# A minibinder on the helical surface of a HEPN domain

The binder covered a mostly helical surface of a HEPN domain-containing protein from Nitrospirota. The site included a run of glutamates, a nonpolar patch beside a short loop, and a cluster of histidines and other aromatic residues.

Target sequence: MKERLMQARESMEEAKLLHKEKVGNKLVLAKLYHAMIYCLFALFRIKEIGHLTHADIIERFEKEYVMPGFFDASILKVLRHVYDLTHECDCEHMPVPADDDIRLTMQTAEEFITQTENCFKKM

Starting binder sequence: NEEDFAGLTIEERRALKERLIRILRRLLRKDIAKVIKSGTLPDERLRMIKMLIQKIIKLENIDPEAN

Folding the sequences together gives this model.
């Protein structure tokens, strides 16, 4: 599962680069989304997704980590919002995310990665 | 992004365009290398590759001499 955490950190670093260079908020958000999804892949030890969808994995996260209190509900709320933005319509018609959404999502993704890493440090 | 080009000189617009394309091509090459190494193309990877290519094409179509 270290590989999935490395992928999450890599995607986070790419999001920060795209944000710093002002390439565009759509790409920044997509990289932040992937960072959070890689955290889920680490938590559920997913090597290959198979027939599981991102929606399936997000639902499992709610039931197994958020409802029992292991992760804050705010992380799930941001994750669902970003999922909706990235999957609501085809790529070209996606609205440009606001800067405040990017800032909140960057903060949330960093917290998500850190908390996921902490889960594995105590093993 | 066209907003980021406003108010720049022709030389500055050309330099910005080239820098952004270089960054995007680097990220695209990394994603393609991952596909080649793994032999798989997950939907989320394909979506990212499409977004990178679309952005590169849009940037290449910006005329640095136009206002």
């Amino acid at each position: 599962m270290k590989e999935r955490l490395m992928q999450a950190r890599e995607s986070m670093e790419e999001a920060k680069l795209l944000h710093k260079e002002k390439v565009g908020n759509k790409l920044v958000l997509a990289k932040l989304y992937h960072a959070m999804i890689y955290c889920l892949f680490a938590l559920f030890r997913i090597k290959e997704i198979g027939h599981l969808t991102h929606a399936d994995i997000i639902e499992r996260f709610e039931k197994e980590y958020v409802m029992p209190g292991f992760f804050d509900a705010s992380i799930l709320k941001v994750l669902r919002h970003v999922y909706d933005l990235t999957h609501e319509c085809d790529c070209e018609h996606m609205p440009v995310p606001a800067d405040d959404d990017i800032r909140l999502t960057m903060q949330t993704a960093e917290e998500f990665i850190t908390q996921t890493e902490n889960c594995f440090k105590k093993m | 992004n066209e907003e980021d080009f406003a108010g720049l000189t022709i030389e500055e617009r050309r330099a910005l365009k080239e820098r952004l394309i270089r960054i995007l091509r680097r990220l695209l090459r990394k994603d393609i290398a991952k596909v080649i190494k793994s032999g798989t193309l997950p939907d989320e990877r394909l979506r990212m590759i499409k977004m990178l290519i679309q952005k590169i094409i849009k940037l290449e179509n910006i005329d640095p001499e136009a206002n």

All structures, and the effects judged from their interfaces, were computed rather than measured. Each trial made replacements in the 67-residue binder and was compared with the baseline, the best design up to that point.

## The glutamates and the nonpolar patch

Trial 1 put arginine in place of Leu24 and proline in place of Lys30, and predicted binding was far weaker. Leu24 had rested against target Val23, while Lys30 formed salt bridges with target Glu10 and Glu14. No reliable pose emerged, but either a charge on the nonpolar patch or a helix-breaking proline could have been responsible.

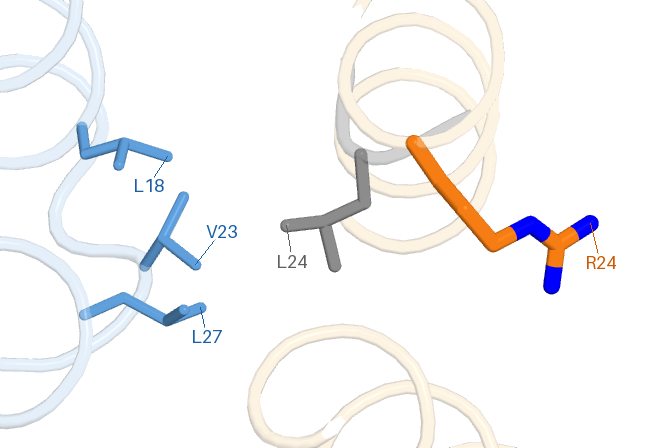
Arginine in place of Leu24, overlaid on the baseline pose, with the old side chain gray, the new one orange, and target Leu18, Val23 and Leu27 blue. Dashes in these pictures mark polar contacts in a single prediction; the text goes by what most predictions agree on, which may be fewer bonds.

In trial 2, glutamine in place of Asn1 and tryptophan in place of Lys55 were strongly disfavored by the calculation. Asn1 had only grazed the target, whereas Lys55 lay against target Val23 and Leu27 and hydrogen-bonded to that valine's backbone. The variant's placement was uncertain; a bulky indole may have been unable to fill both roles.

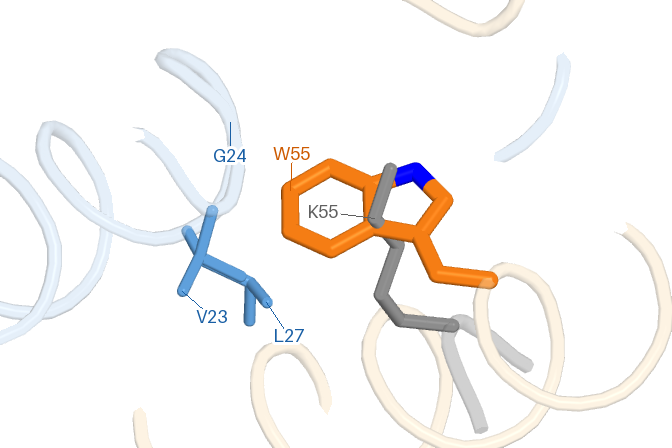
Tryptophan in place of Lys55, overlaid on the baseline pose near target Val23, Gly24 and Leu27.

Glycine in place of Lys30 and glutamine in place of Leu52 made a much poorer predicted binder in trial 3. Glycine could not keep the lysine's salt bridges, and glutamine brought a polar amide where Leu52 had met target Leu27. The new contacts could not be established.

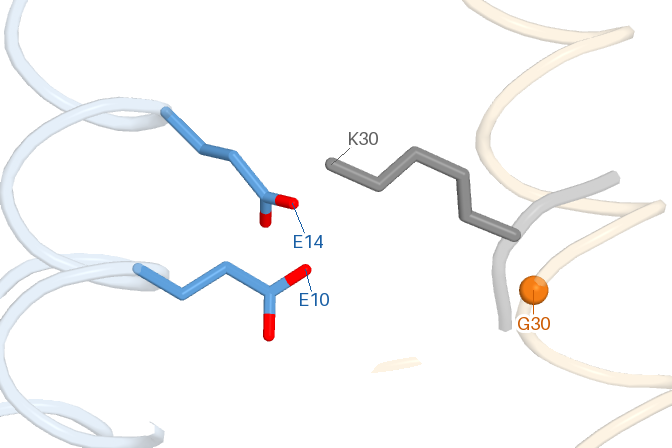
Glycine in place of Lys30, overlaid on the baseline pose near target Glu10 and Glu14.

With histidine in place of Ile23 and serine in place of Lys30, predicted binding was greatly reduced in trial 4. Ile23 had lain against target Leu17 and Glu21. No dependable arrangement was found, though histidine is more polar than isoleucine, and short, neutral serine was probably a poor partner for the target's glutamates.

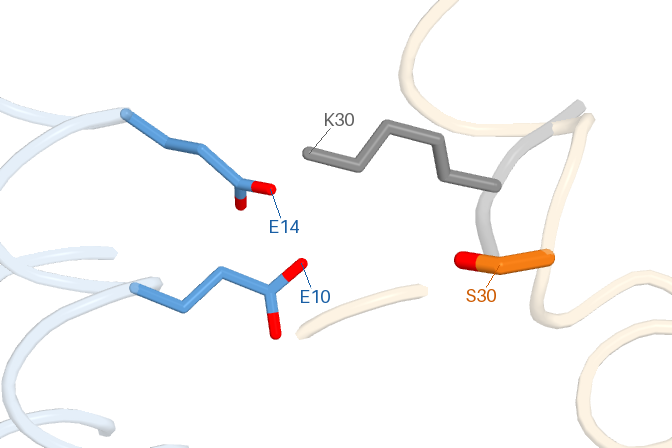
Serine in place of Lys30, overlaid on the baseline pose near target Glu10 and Glu14.

Trial 5, with glutamine in place of Arg47 and alanine in place of Leu52, was predicted to destabilize the complex severely. Arg47 had hydrogen-bonded to the backbone of target Thr86. Alanine may have left a gap over target Leu27, although the pose was too uncertain to show it.

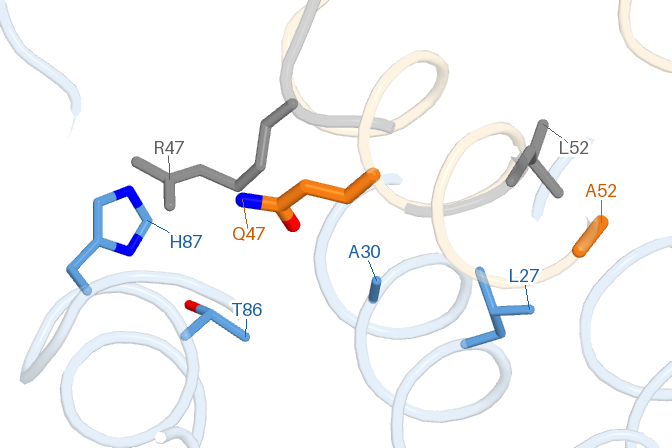
Glutamine in place of Arg47 and alanine in place of Leu52, overlaid on the baseline pose near target Leu27, Ala30, Thr86 and His87.

Trial 6 combined glutamate in place of Leu24 with valine in place of Leu52, and predicted binding was much weaker. The two leucines had covered target Val23 and Leu27, respectively. Adding a charge and shortening a side chain plausibly spoiled that cover, but the variant could not be placed reliably.

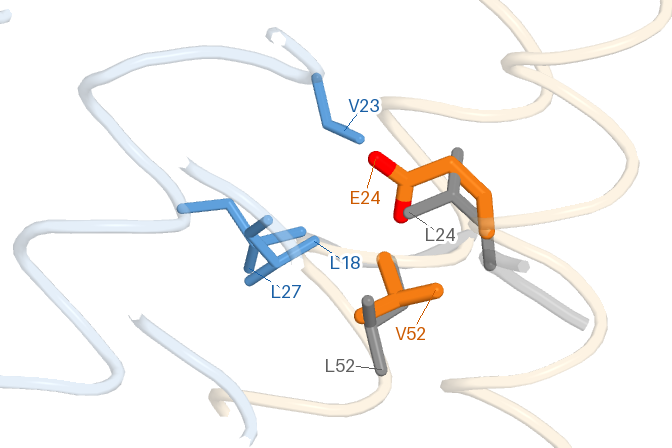
Glutamate in place of Leu24 and valine in place of Leu52, with target Leu18, Val23 and Leu27.

In trial 7, valine in place of both Lys30 and Leu52 was heavily disfavored by the calculation. No clear binding mode remained. Besides removing the charge that faced target Glu10 and Glu14, the replacements may have weakened both binder helices, since beta-branched valine suits helices poorly.

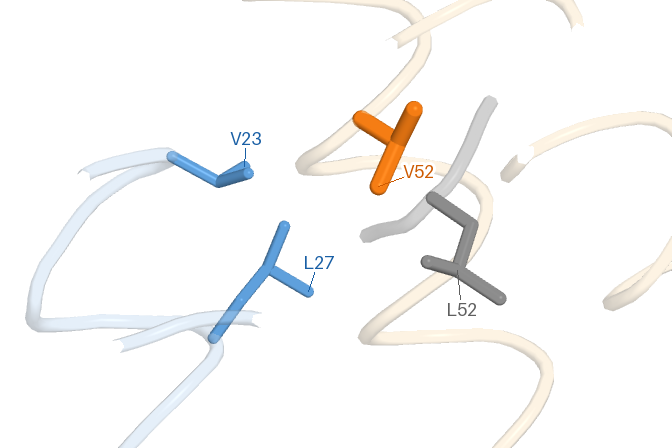
Valine in place of Leu52, overlaid on the baseline pose near target Val23 and Leu27.

## The aromatic cluster

Trial 8 put phenylalanine in place of both Leu20 and Glu44, giving a far poorer predicted binder. Leu20 had brushed target Glu21 and Val23, and Glu44 had sat against target His34 and His54. Without a trustworthy pose, the contacts could not show which ring was at fault.

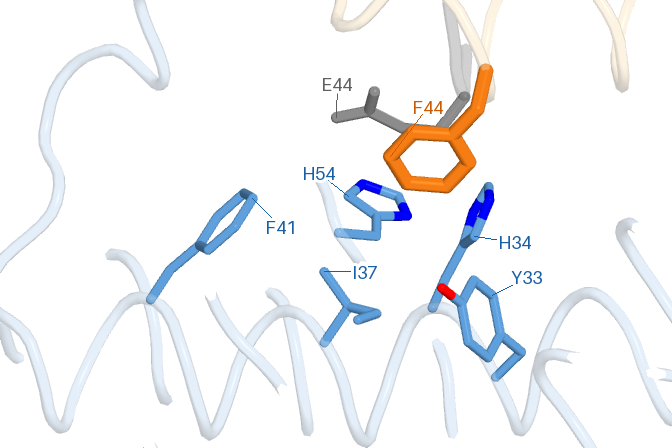
Phenylalanine in place of Glu44, overlaid on the baseline pose near target His34, Phe41 and His54.

Trial 9 put asparagine in place of Asp4 and tyrosine in place of Glu44, and predicted binding was stronger. Asn4 settled against target Lys22, which the aspartate had scarcely reached. Tyr44 kept the contacts with target His34 and His54 and added target Phe41, while binder Arg47 gained a hydrogen bond to target His87. A ring with a polar tip may have suited this cluster, though neither replacement was tested alone. Both entered the baseline.

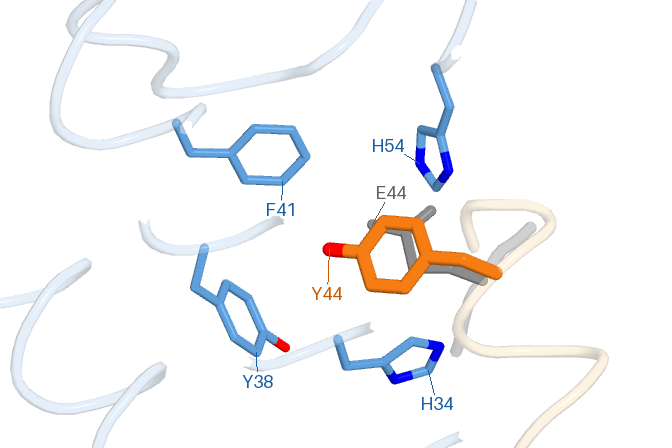
Tyrosine in place of Glu44, with target His34, Tyr38, Phe41 and His54.

Arginine in place of the binder's Leu27 and phenylalanine in place of Tyr44 sharply reduced predicted binding in trial 10. That leucine had contacted target Glu14 and Leu18. The pose was unresolved, so the cost of losing nonpolar contact could not be separated from that of losing the tyrosine hydroxyl.

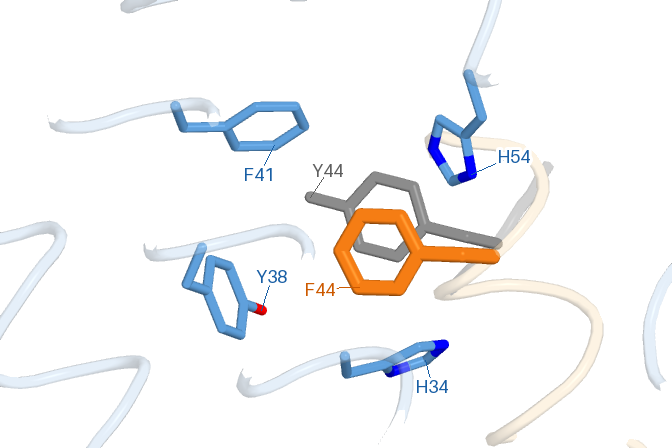
Phenylalanine in place of Tyr44, overlaid on the baseline pose near target His34, Tyr38, Phe41 and His54.

In trial 11, tyrosine in place of Thr40 and isoleucine in place of Arg45 were predicted to destabilize the complex greatly. Thr40 had only skimmed target Glu48, but Arg45 had hydrogen-bonded to target Tyr38. Isoleucine's side chain cannot make that bond, a possible cause that the uncertain structure left unconfirmed.

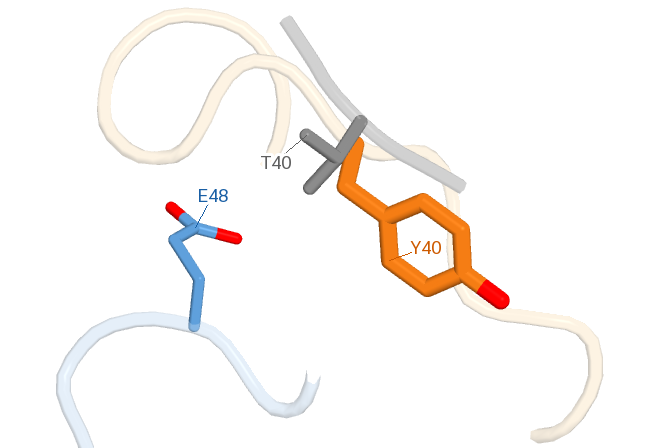
Tyrosine in place of Thr40, overlaid on the baseline pose near target Glu48.

## The central target helix and the rim

Trial 12 introduced glutamine in place of Arg47 and leucine in place of Met51, and predicted binding was weaker. Gln47 stayed against target Cys91 but hydrogen-bonded to the target's Thr86 backbone instead of His87. Met51 had spanned target Lys26, Leu27, Ala30 and Cys91, of which leucine retained only Leu27. Methionine's longer, flexible chain may have followed this surface better.

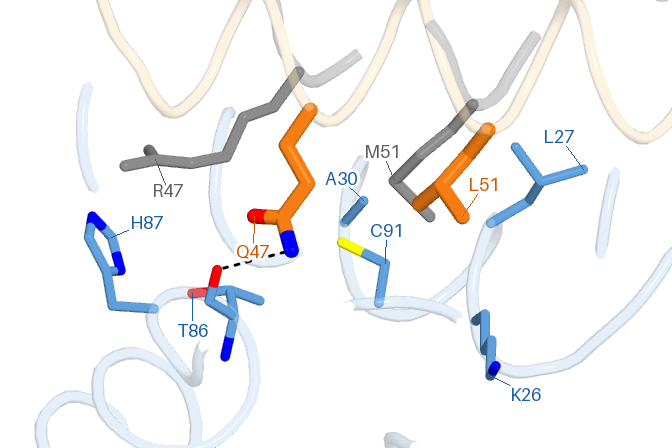
Leucine in place of Met51 and glutamine in place of Arg47, with target Lys26, Leu27, Ala30, Thr86, His87 and Cys91.

Asparagine in place of Glu2 and alanine in place of Leu24 yielded a much poorer predicted binder in trial 13. Glu2 had made no lasting target contact, so suspicion fell on the lost packing of Leu24 against target Val23. There was no reliable pose to check this against.

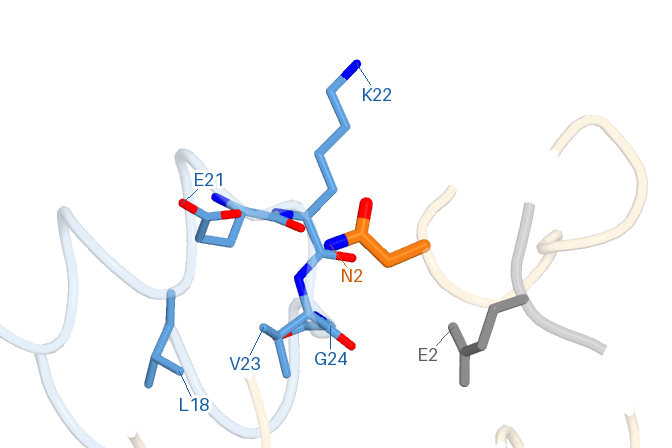
Asparagine in place of Glu2, overlaid on the baseline pose with target Glu21, Lys22 and Val23.

In trial 14, arginine in place of Leu16 and phenylalanine in place of Met48 were favored by the calculation. Leu16 had lacked a consistent partner, whereas Arg16 hydrogen-bonded to the backbone of target Glu21. Phe48 kept methionine's contacts with target Ala30, Lys31 and His34 and also reached target Leu27. Elsewhere, binder Tyr44 gained a hydrogen bond to target Tyr38, binder Asp31 lost its salt bridge with target Lys31, and binder Arg47 lost its bond to target His87. Broader packing and the new bonds presumably outweighed those losses, and this design became the baseline.

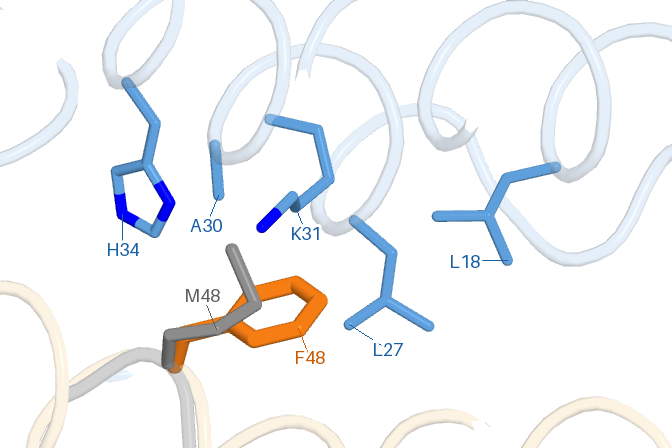
Phenylalanine in place of Met48, with target Leu27, Ala30, Lys31 and His34.

With aspartate in place of Met51 and glutamate in place of Gln54, predicted binding was reduced in trial 15. Asp51 merely grazed target Lys26 and Leu27, and Glu54 lost the glutamine's faint contact with target Glu92. Binder Leu24 and Tyr44 lost their contacts with target Val23 and Tyr38, respectively. Target Lys31 regained its salt bridge with binder Asp31 but also lay near the like charge of binder Lys34. A short carboxylate was probably a poor substitute for methionine's nonpolar reach.

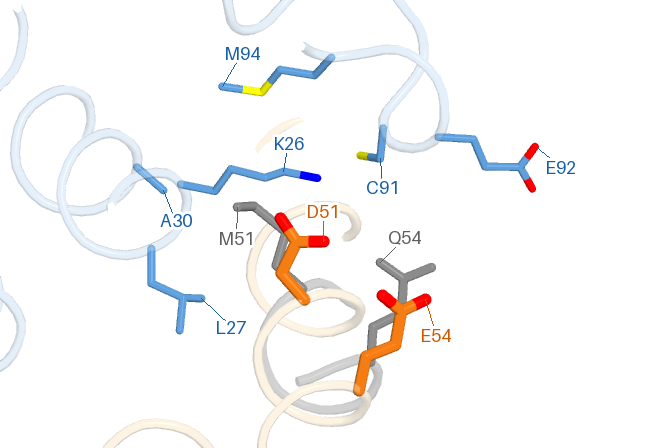
Aspartate in place of Met51 and glutamate in place of Gln54, with target Lys26, Leu27, Ala30 and Glu92.

Serine in place of Asn1 and asparagine in place of Leu20 improved predicted binding in trial 16. Position 1, which had no regular contact in the baseline, now lightly met target Val23, Gly24, Asn25 and Val96. Asn20 rested against target Val23, which leucine had only brushed. However, binder Asn4 and Arg16 lost hydrogen bonds to the backbones of target Lys22 and Glu21, so the contacts explained the gain only partly. Both replacements were carried forward.

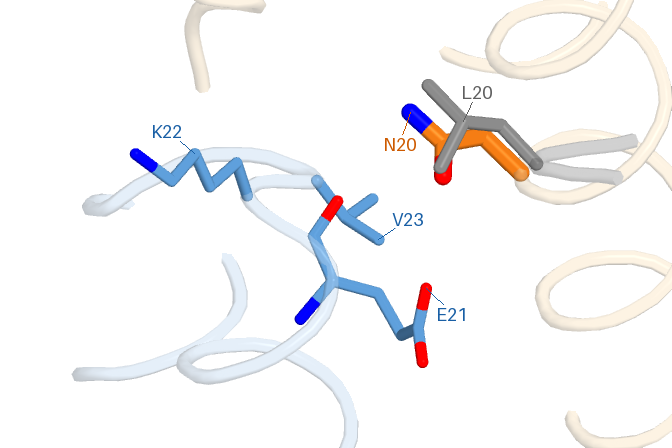
Asparagine in place of Leu20, with target Glu21, Lys22 and Val23.

Trial 17 put lysine in place of Arg13 and isoleucine in place of Lys50, leaving predicted binding essentially unchanged. Neither position engaged the target steadily before or after, although binder Asn4 recovered its bond to the backbone of target Lys22. The baseline was kept.

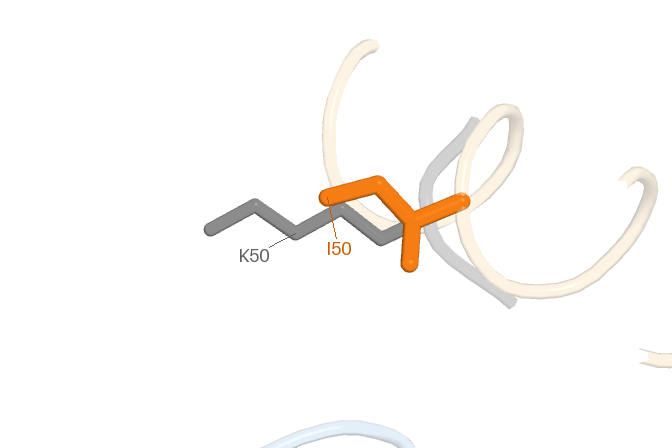
Isoleucine in place of Lys50, with no target residue near enough to draw.

## The whole interface

The best design came from trial 16 and was a far better predicted binder than the start, with a confidently modelled interface. It carried Ser1, Asn4, Arg16, Asn20, Tyr44 and Phe48.

Final binder sequence: SEENFAGLTIEERRARKERNIRILRRLLRKDIAKVIKSGTLPDYRLRFIKMLIQKIIKLENIDPEAN

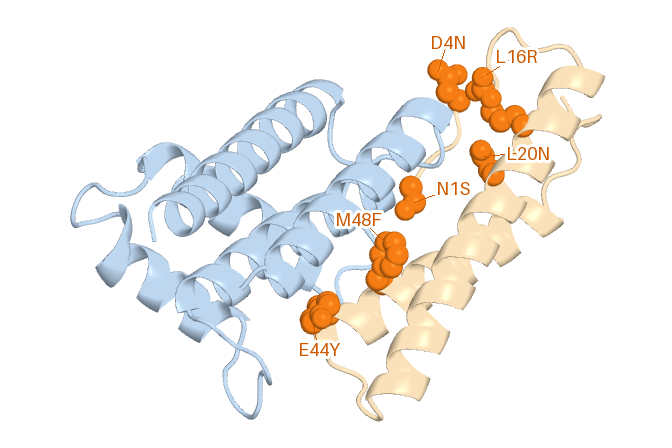
The final complex, with the target pale blue, the binder pale orange, and side chains that differ from the start as orange spheres.

Because replacements came in pairs, preferences at single positions remained inferences. On the binder's first helix, the predictions favored nonpolar Ile23, Leu24 and Leu27 over target Leu17, Val23 and Leu18. Around these, positively charged Arg19, Lys30 and Lys34 paired with the target's glutamates, and position 20 accepted a small amide.

On the second helix, they favored tyrosine at 44 against the aromatic cluster, with phenylalanine at 48 and flexible methionine at 51 across target Leu27 and Ala30. They also favored keeping binder Leu52 and the long, basic Arg45, Arg47 and Lys55, which met target Tyr38, His87 and Val23, respectively. The predictions disfavored designs that removed the charge at binder position 30, shortened Met51, or put smaller or polar side chains in place of Leu24 or Leu52.